The starting binder, a 63-residue minibinder, covers a two-part surface on a thioredoxin domain-containing protein from unclassified Acidobacteriota. Its first strand pairs with a largely hydrophobic stretch near the target's N-terminus, while its third strand and the following loop lie beside the thioredoxin active-site motif. All structures and binding effects here come from computation, not experiment.

Target sequence: MHPKNKNRWRTRVAALLLIFGPVSLGAGFAQDAAPALELPDHTGQLLRLADYRGRVVVLNFWATWCGPCAAEMPIFVDAQRRFGPQGVVVLAASLDAAETKGNIPEFMRKRKLNFPVLVDATVDHLQLFGMGEALPGTVFLDTEGRIFARILGPAKKRDVFARVEWLLGDRSGKEPKPLLGSLPKPR

Starting binder: DYKVFEIIFEVGDHEITIIFRVDLDDGEIAGMLKVDEDAVNVDPELFNEFEEDGLEIVLELLQ

Modelled complex:
């Protein structure tokens, strides 16, 4: 349990935040319509988020170099497999830049991703969707293209599935929290 | 309920920031990678080493 190469870098703690309760956000995130998102997929074909109206959308922001993003991908593969027949679509928007974008096809093949992967996402897209500047992040859209919920940071399967199931069901049970996770404030 | 730790690894002239989120209800700790120019230079194997070192710091801070 000991660190490898402990002299290869220096570490410091920049921030400590104690966050109580999940209802810390709400006024800053519009719930009527998601921002526009139009990005090429990994083959160059343009995909528009607006074209997915009528379907529940799970939009995940990631990158090939992001370890926690890779670790959560099985959750989204499982979600697409389980809920795809009911019209749900997972979309994964990659923040890989030109130098690493070429790694996406191999990542998709090795991890058996079963959903569309968009390329050329940016930090501006993260901020527009309320994800701050960190990966991973997940946004849940209802069939009318409204943001229903967000998960900031790595997702748990139960939280992803609960939100998808609620959006697919009659919405008569307890509504899932619209925001999970937190990030330090910028600066 | 969460605690959030921002751990900065200084490697030469670069800074890599890993944000650790501790779920106070079940004790789960999750790492997030801040997106900046230095993040694109972190291969997955190096990220694992940062995460391991950062986790040790976080666990000590939680005591």
């Amino acid at each position: 349990m000991h660190p490898k190469n402990k002299n290869r870098w220096r570490t410091r703690v920049a921030a400590l935040l104690l966050i109580f309760g999940p209802v810390s956000l709400g006024a800053g995130f519009a719930q009527d319509a998601a921002p526009a998102l139009e990005l090429p997929d990994h083959t160059g074909q343009l995909l528009r988020l607006a074209d997915y109206r009528g379907r529940v959308v799970v939009l995940n922001f990631w990158a090939t170099w992001c370890g926690p993003c890779a670790a959560e991908m099985p959750i989204f593969v499982d979600a697409q497999r389980r809920f795809g027949p009911q019209g749900v679509v997972v979309l994964a928007a990659s923040l890989d830049a030109a130098e690493t974008k070429g790694n996406i096809p191999e990542f998709m093949r090795k991890r058996k991703l079963n959903f569309p992967v968009l390329v050329d996402a940016t930090v501006d897209h993260l901020q527009l969707f309320g994800m701050g500047e960190a990966l991973p992040g997940t946004v849940f859209l209802d069939t009318e293209g409204r943001i229903f919920a967000r998960i900031l940071g790595p997702a748990k399967k139960r939280d992803v599935f609960a939100r998808v199931e609620w959006l697919l069901g009659d919405r008569s049970g307890k509504e899932p929290k619209p925001l999970l996770g937190s990030l330090p404030k910028p600066r | 309920d969460y605690k959030v730790f921002e751990i900065i690894f200084e490697v030469g002239d670069h800074e890599i920031t890993i944000i650790f989120r501790v779920d106070l209800d079940d004790g789960e700790i999750a790492g997030m990678l801040k997106v900046d120019e230095d993040a694109v230079n972190v291969d997955p194997e190096l990220f694992n080493e940062f995460e391991e070192d950062g986790l040790e710091i976080v666990l000590e801070l939680l005591q």

Each candidate makes two swaps in the best design so far and is compared with it. Swapped residues belong to the binder, and the residues they touch belong to the target.

## Candidate 1

What do Phe9→Leu and Phe50→Arg do? Both phenylalanines rest against Trp9 of the target, and Phe9 also touches Thr11.

Result: Computed binding falls sharply, with no reliable pose. Removing both rings may cost the tryptophan its nonpolar shelter.

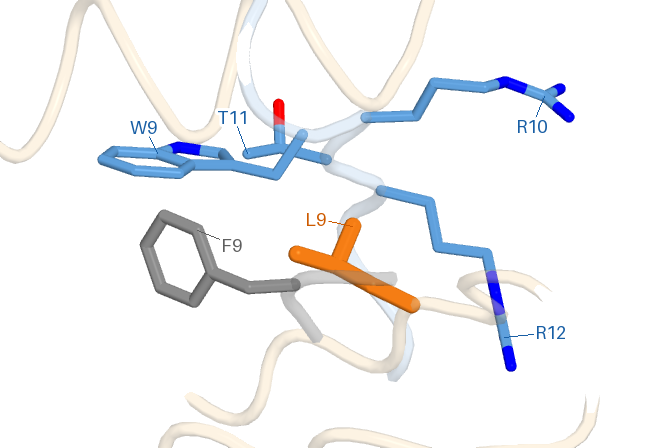
Phe9→Leu near target Trp9 and Thr11, overlaid on the earlier pose, with the old side chain gray, the new one orange and target residues blue. The close-ups each come from a single predicted structure, whose polar contacts are dashed; the text goes by what most predictions agree on, which may be fewer bonds.

## Candidate 2

How do Glu10→Ser and Met32→Asp fare? Glu10 forms salt bridges with Arg10 and Arg12 and pairs with Arg10's backbone. Met32 lies against Gly153.

Result: This is a poorer predicted binder, and its placement is uncertain. Serine cannot form salt bridges, and aspartate may be costly to bury.

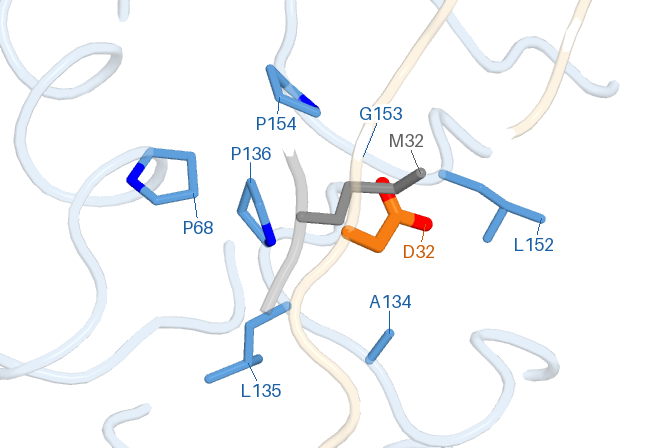
Met32→Asp near target Leu135, Leu152 and Gly153.

## Candidate 3

What follows from Tyr2→Met and Glu56→Tyr? Tyr2 meets Ile19 through packing and backbone hydrogen bonding, while helical Glu56 has no lasting target contact.

Result: Predicted binding drops steeply, and no dependable pose emerges. Methionine could keep the backbone bond, so the contacts offer little explanation.

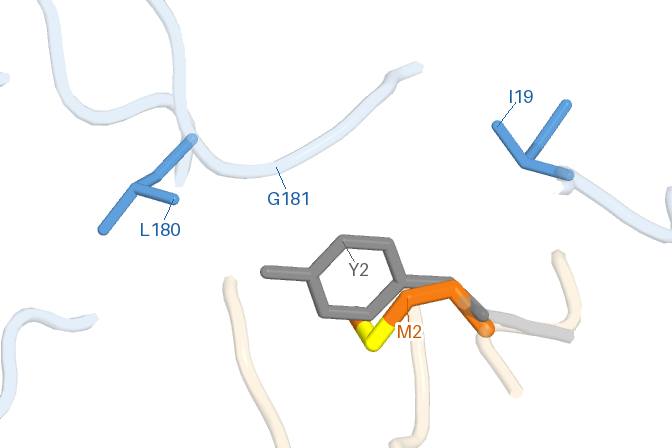
Tyr2→Met near target Ile19, overlaid on the earlier pose.

## Candidate 4

What about Phe5→Trp with Phe50→Asp? Phe5 sits against Leu16, and Phe50 against Trp9.

Result: The candidate is a much poorer predicted binder, without a clear placement. Both charged replacements for Phe50 accompany large losses, hinting that it prefers to be nonpolar, though neither comes alone.

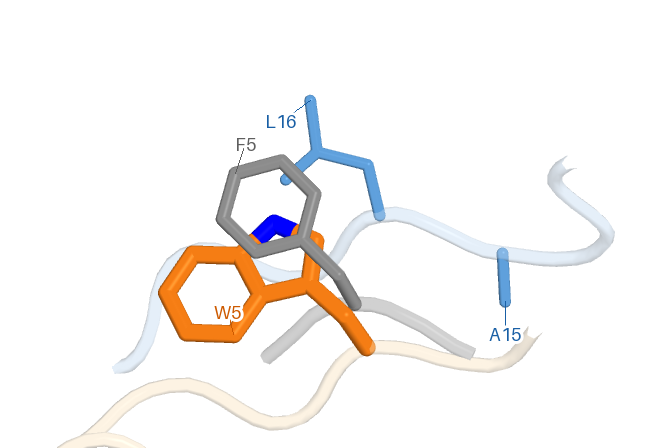
Phe5→Trp near target Ala15 and Leu16, overlaid on the earlier pose.

## Candidate 5

How does the first strand take Ile7→Trp and Ile8→Gln? Ile7 touches Val13, while Ile8 lies against Arg12 and Ala14 and pairs with Arg12's backbone.

Result: Computed binding is about unchanged, so neither swap is kept. The pose shifts, neither new residue holds a steady contact, and binder Tyr2, Val4 and Phe5 lose contacts with the N-terminal stretch. That pairing may be dispensable.

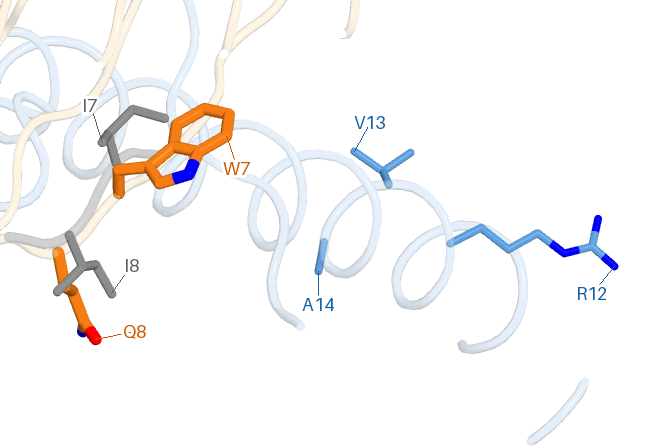
Ile7→Trp and Ile8→Gln near target Arg12, Val13 and Ala14.

## Candidate 6

What happens with Phe5→Tyr and Met32→Tyr? The old side chains touch Leu16 and Gly153, respectively.

Result: Computed binding goes down, and the pose is doubtful. A rigid ring may fit position 32 less easily than flexible methionine, but either swap could be responsible.

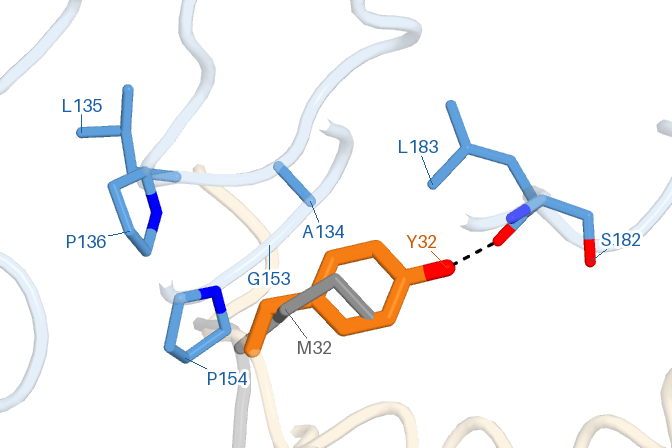
Met32→Tyr near target Leu135, Pro136 and Gly153.

## Candidate 7

Where do Ile8→Gln and Glu28→Trp lead? Ile8 contacts Arg12 and Ala14, and Glu28 makes a salt bridge with Lys156.

Result: This one is a far poorer predicted binder and has no trustworthy pose. Since candidate 5 tolerates Gln8, suspicion falls on the lost charge or added bulk at position 28.

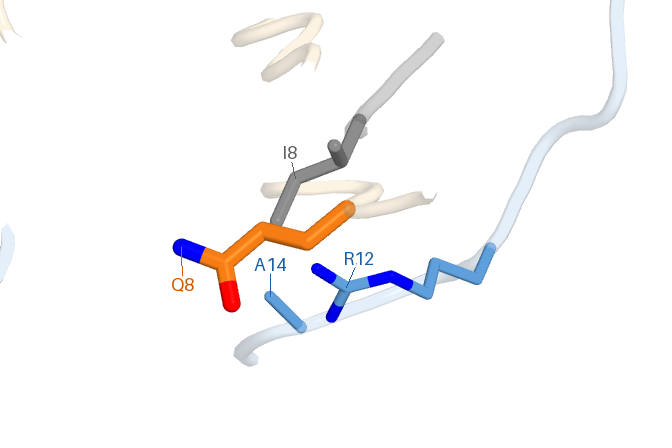
Ile8→Gln near target Arg12 and Ala14, overlaid on the earlier pose.

## Candidate 8

What comes of Val35→Ala and Leu46→Met? Val35 nestles among Trp65, Leu95, Val123, Ala134 and Leu135, pairing with Glu133's backbone. Leu46 touches Trp9.

Result: Predicted binding holds about level, and the starting design stays. Ala35 retains the backbone bond and the Leu135 contact, while Met46 only grazes Arg8. A new salt bridge from binder Asp53 to target Lys6 may offset the lost packing.

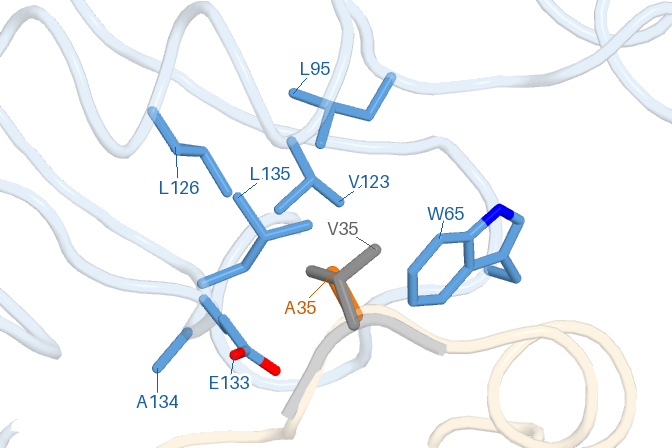
Val35→Ala near target Trp65, Glu133 and Leu135.

## Candidate 9

What is the effect of Leu33→Phe and Leu61→Phe? Leu33 rests on Trp65 and pairs with Leu135's backbone, while Leu61 touches Val13.

Result: Computed binding declines, leaving the placement unsettled. Both sites stay hydrophobic, so shape may be the problem.

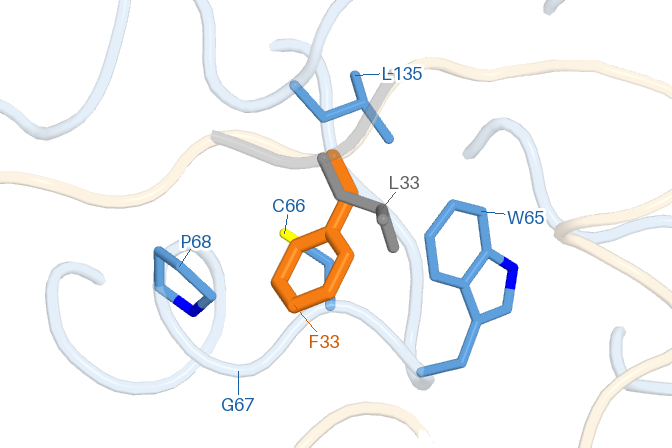
Leu33→Phe near target Trp65, Cys66 and Leu135.

## Candidate 10

How do Arg21→Phe and Leu33→Ser compare? Arg21 hydrogen-bonds to Leu152's backbone, and Leu33 contacts Trp65 and Leu135.

Result: They give a much poorer predicted binder with no convincing pose. Phenylalanine cannot make arginine's hydrogen bond, and serine offers Trp65 little nonpolar surface. Either could contribute.

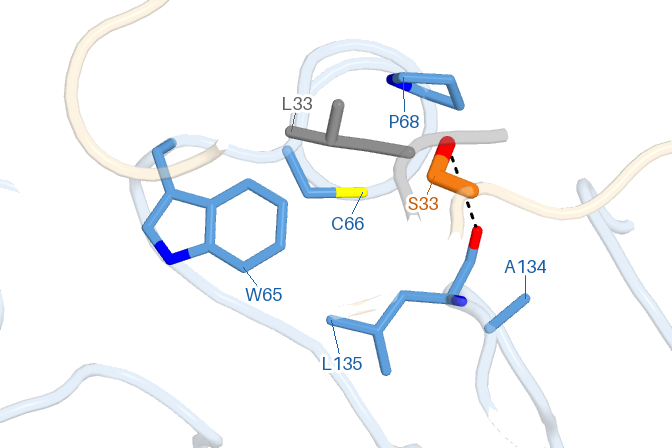
Leu33→Ser near target Trp65, Cys66 and Leu135.

## Candidate 11

What do Val4→Thr and Ile8→Thr bring? Val4 pairs with Leu17's backbone and touches Ile19, while Ile8 contacts Arg12 and Ala14.

Result: Computed binding goes up, making this the best design so far. In a shifted pose, Thr4 brushes Ser182, Leu183 and Pro184, and Thr8 has no steady partner. Binder Tyr2, Lys3 and Phe5 lose their N-terminal contacts, while binder Leu33 gains target Cys66. Threonine suits strands but is more polar, which may favor an arrangement less reliant on the hydrophobic stretch.

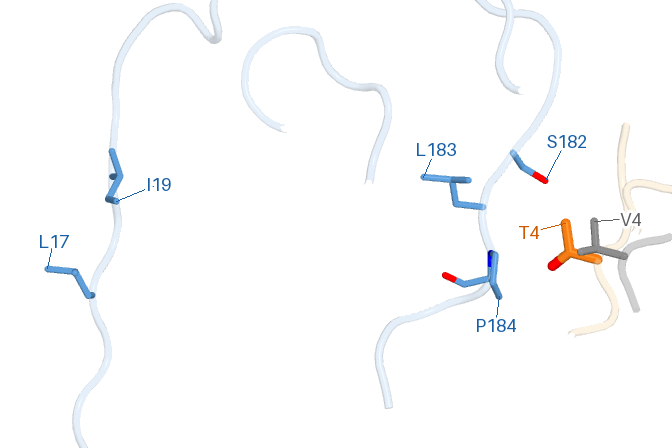
Val4→Thr with target Leu17, Ile19 and Ser182 to Pro184.

## Candidate 12

With both threonines carried forward, what do Glu6→Lys and Arg21→Val do? Glu6 now only skims Pro184 and Arg187. Arg21 hydrogen-bonds to the backbones of Leu152 and Pro154 and touches Gly181.

Result: This is a far better predicted binder and becomes the best design so far. The pose moves again, with Lys6 forming a salt bridge to Glu133 and Val21 lying against Leu152. Binder Tyr2 gains target Leu179, and binder Ile19 gains Glu133 and Ala134, though the binder's Met32 and Val40 leave Gly153 and Trp65. Complementary charge and compact hydrophobic packing plausibly help, but their shares cannot be separated.

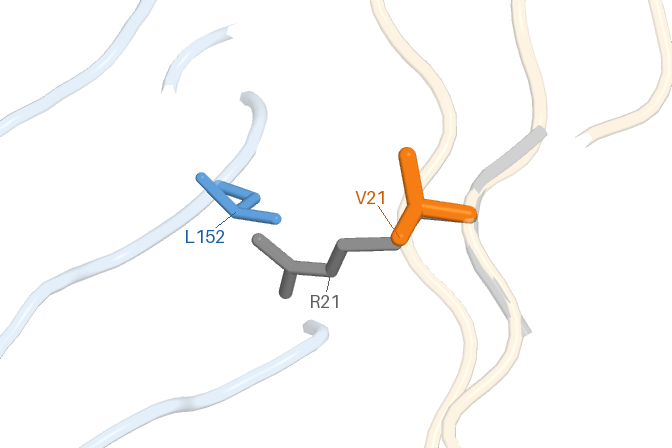
Arg21→Val beside target Leu152, with the old binder overlaid on the new pose.

## Candidate 13

On this new background, how do His14→Asp and Pro44→Asn fare? His14 has no persistent target contact, while helical Pro44 sits against Gly67 and Ala71.

Result: Predicted binding plunges, and the pose cannot be trusted. Asparagine may lack the rigidity and nonpolar surface that proline offers here.

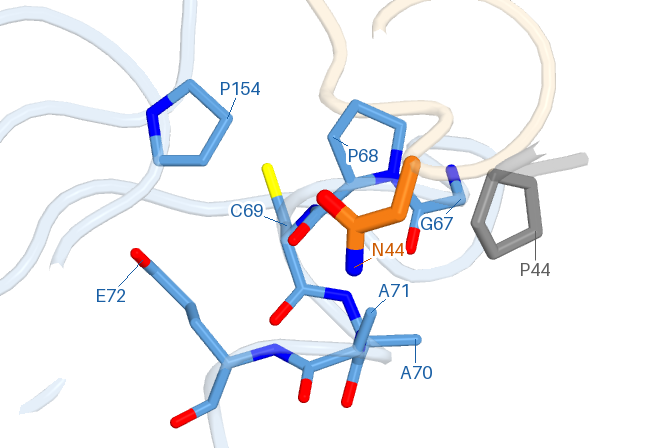
Pro44→Asn near target Gly67 and Ala71, overlaid on the earlier pose.

## Candidate 14

What changes with Ala30→Glu and Asp36→Lys? Ala30 lies against Leu152, and Asp36 just brushes Trp65.

Result: Computed binding goes down a long way. Glu30 only grazes Leu152 and Pro154, and Lys36 finds no steady partner. Binder Tyr2 and Ile19 lose their recent contacts, despite new packing on target Ser182 and Gly153. A long, charged side chain probably sits poorly against Leu152, though Lys36 may contribute.

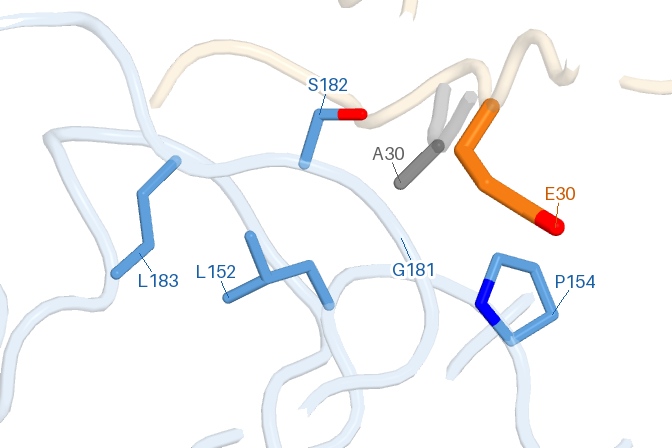
Ala30→Glu near target Leu152 and Pro154.

## Candidate 15

What about Asp26→Thr with Pro44→Asn? Asp26 forms a salt bridge with Lys177, and Pro44 touches Gly67 and Ala71.

Result: The pair makes a much poorer predicted binder, with no settled pose. A second large loss with Asn44 strengthens the case for proline, although removing Asp26's charge could also matter.

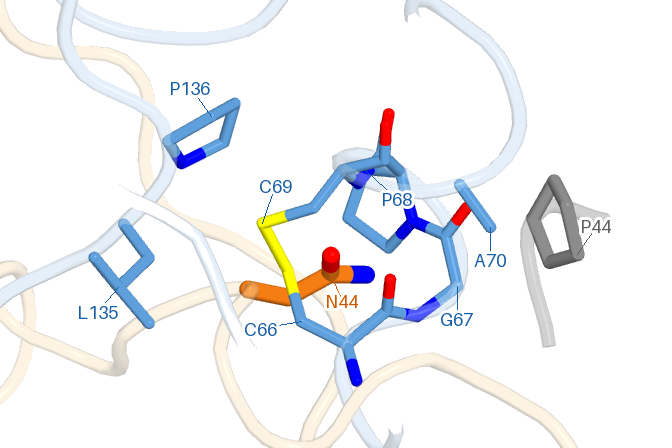
Pro44→Asn near target Gly67 and Pro68, overlaid on the earlier pose.

## Candidate 16

How do Glu28→Phe and Phe47→Ala play out? Glu28 forms a salt bridge with Lys177, hydrogen-bonds to Gly181's backbone and lies along Lys177 and Leu180. Phe47 rests on Pro68 and Pro154.

Result: Computed binding falls heavily. Phe28 meets Leu179, Leu180 and Gly181 without the polar bonds, and Ala47 scarcely reaches Gly67 and Pro68. Binder Asp26 also loses Lys177, and binder Val21 loses Leu152. New contacts, some with the N-terminal stretch, apparently cannot replace the lost charge pairing and aromatic packing.

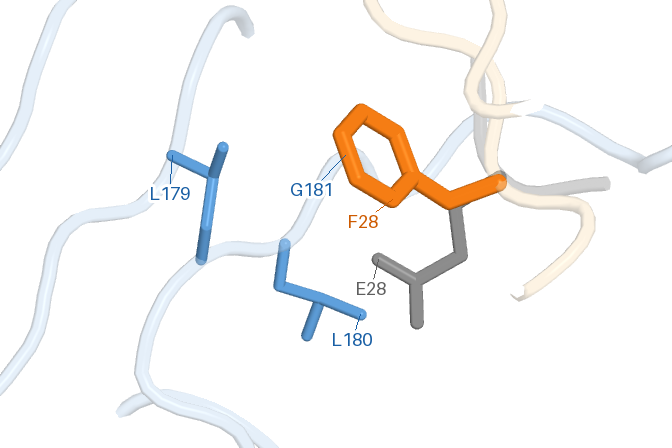
Glu28→Phe near target Leu179, Leu180 and Gly181, with the old binder overlaid on the new pose.

## What the target wants

Candidate 12 is the overall best, carrying Val4→Thr, Glu6→Lys, Ile8→Thr and Arg21→Val. It is a far better predicted binder than the start, with a confidently modelled interface.

Final binder: DYKTFKITFEVGDHEITIIFVVDLDDGEIAGMLKVDEDAVNVDPELFNEFEEDGLEIVLELLQ

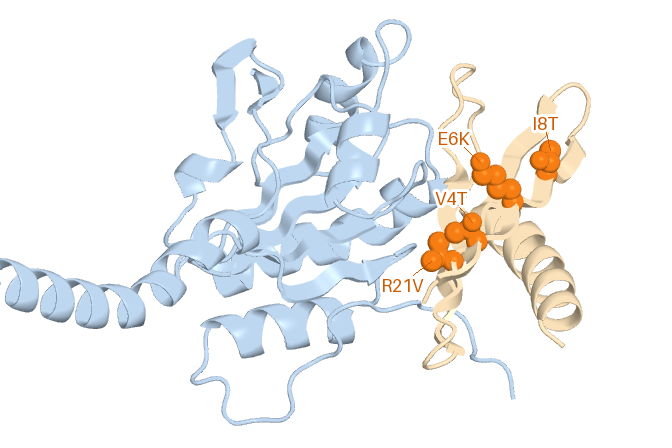
The final complex, with the target pale blue, the binder pale orange and side chains that differ from the start as orange spheres.

The predictions favor covering the target's Trp65 region, Glu133 to Leu135, Leu152 and C-terminal tail over its N-terminal stretch. Binder Leu33 and Val35 combine backbone pairing with packing on Trp65, although alanine at 35 is tolerated in the starting background. Compact, nonpolar binder residues at 21 and 30 suit Leu152, with Met32 alongside. The binder's Pro44 and Phe47 cover the target's Gly67 and Pro68, while its Ile29 and Leu55 meet the tail at Leu183.

Charge works best where it has a partner: binder Lys6 opposite target Glu133, and binder Asp26 and Glu28 opposite Lys177. Because swaps always come in pairs, single-position lessons remain inferences. With that caution, the predictions favor avoiding acids at binder positions 30 and 32, rings at 28, 32 and 33, serine at 33, asparagine at 44 and alanine at 47.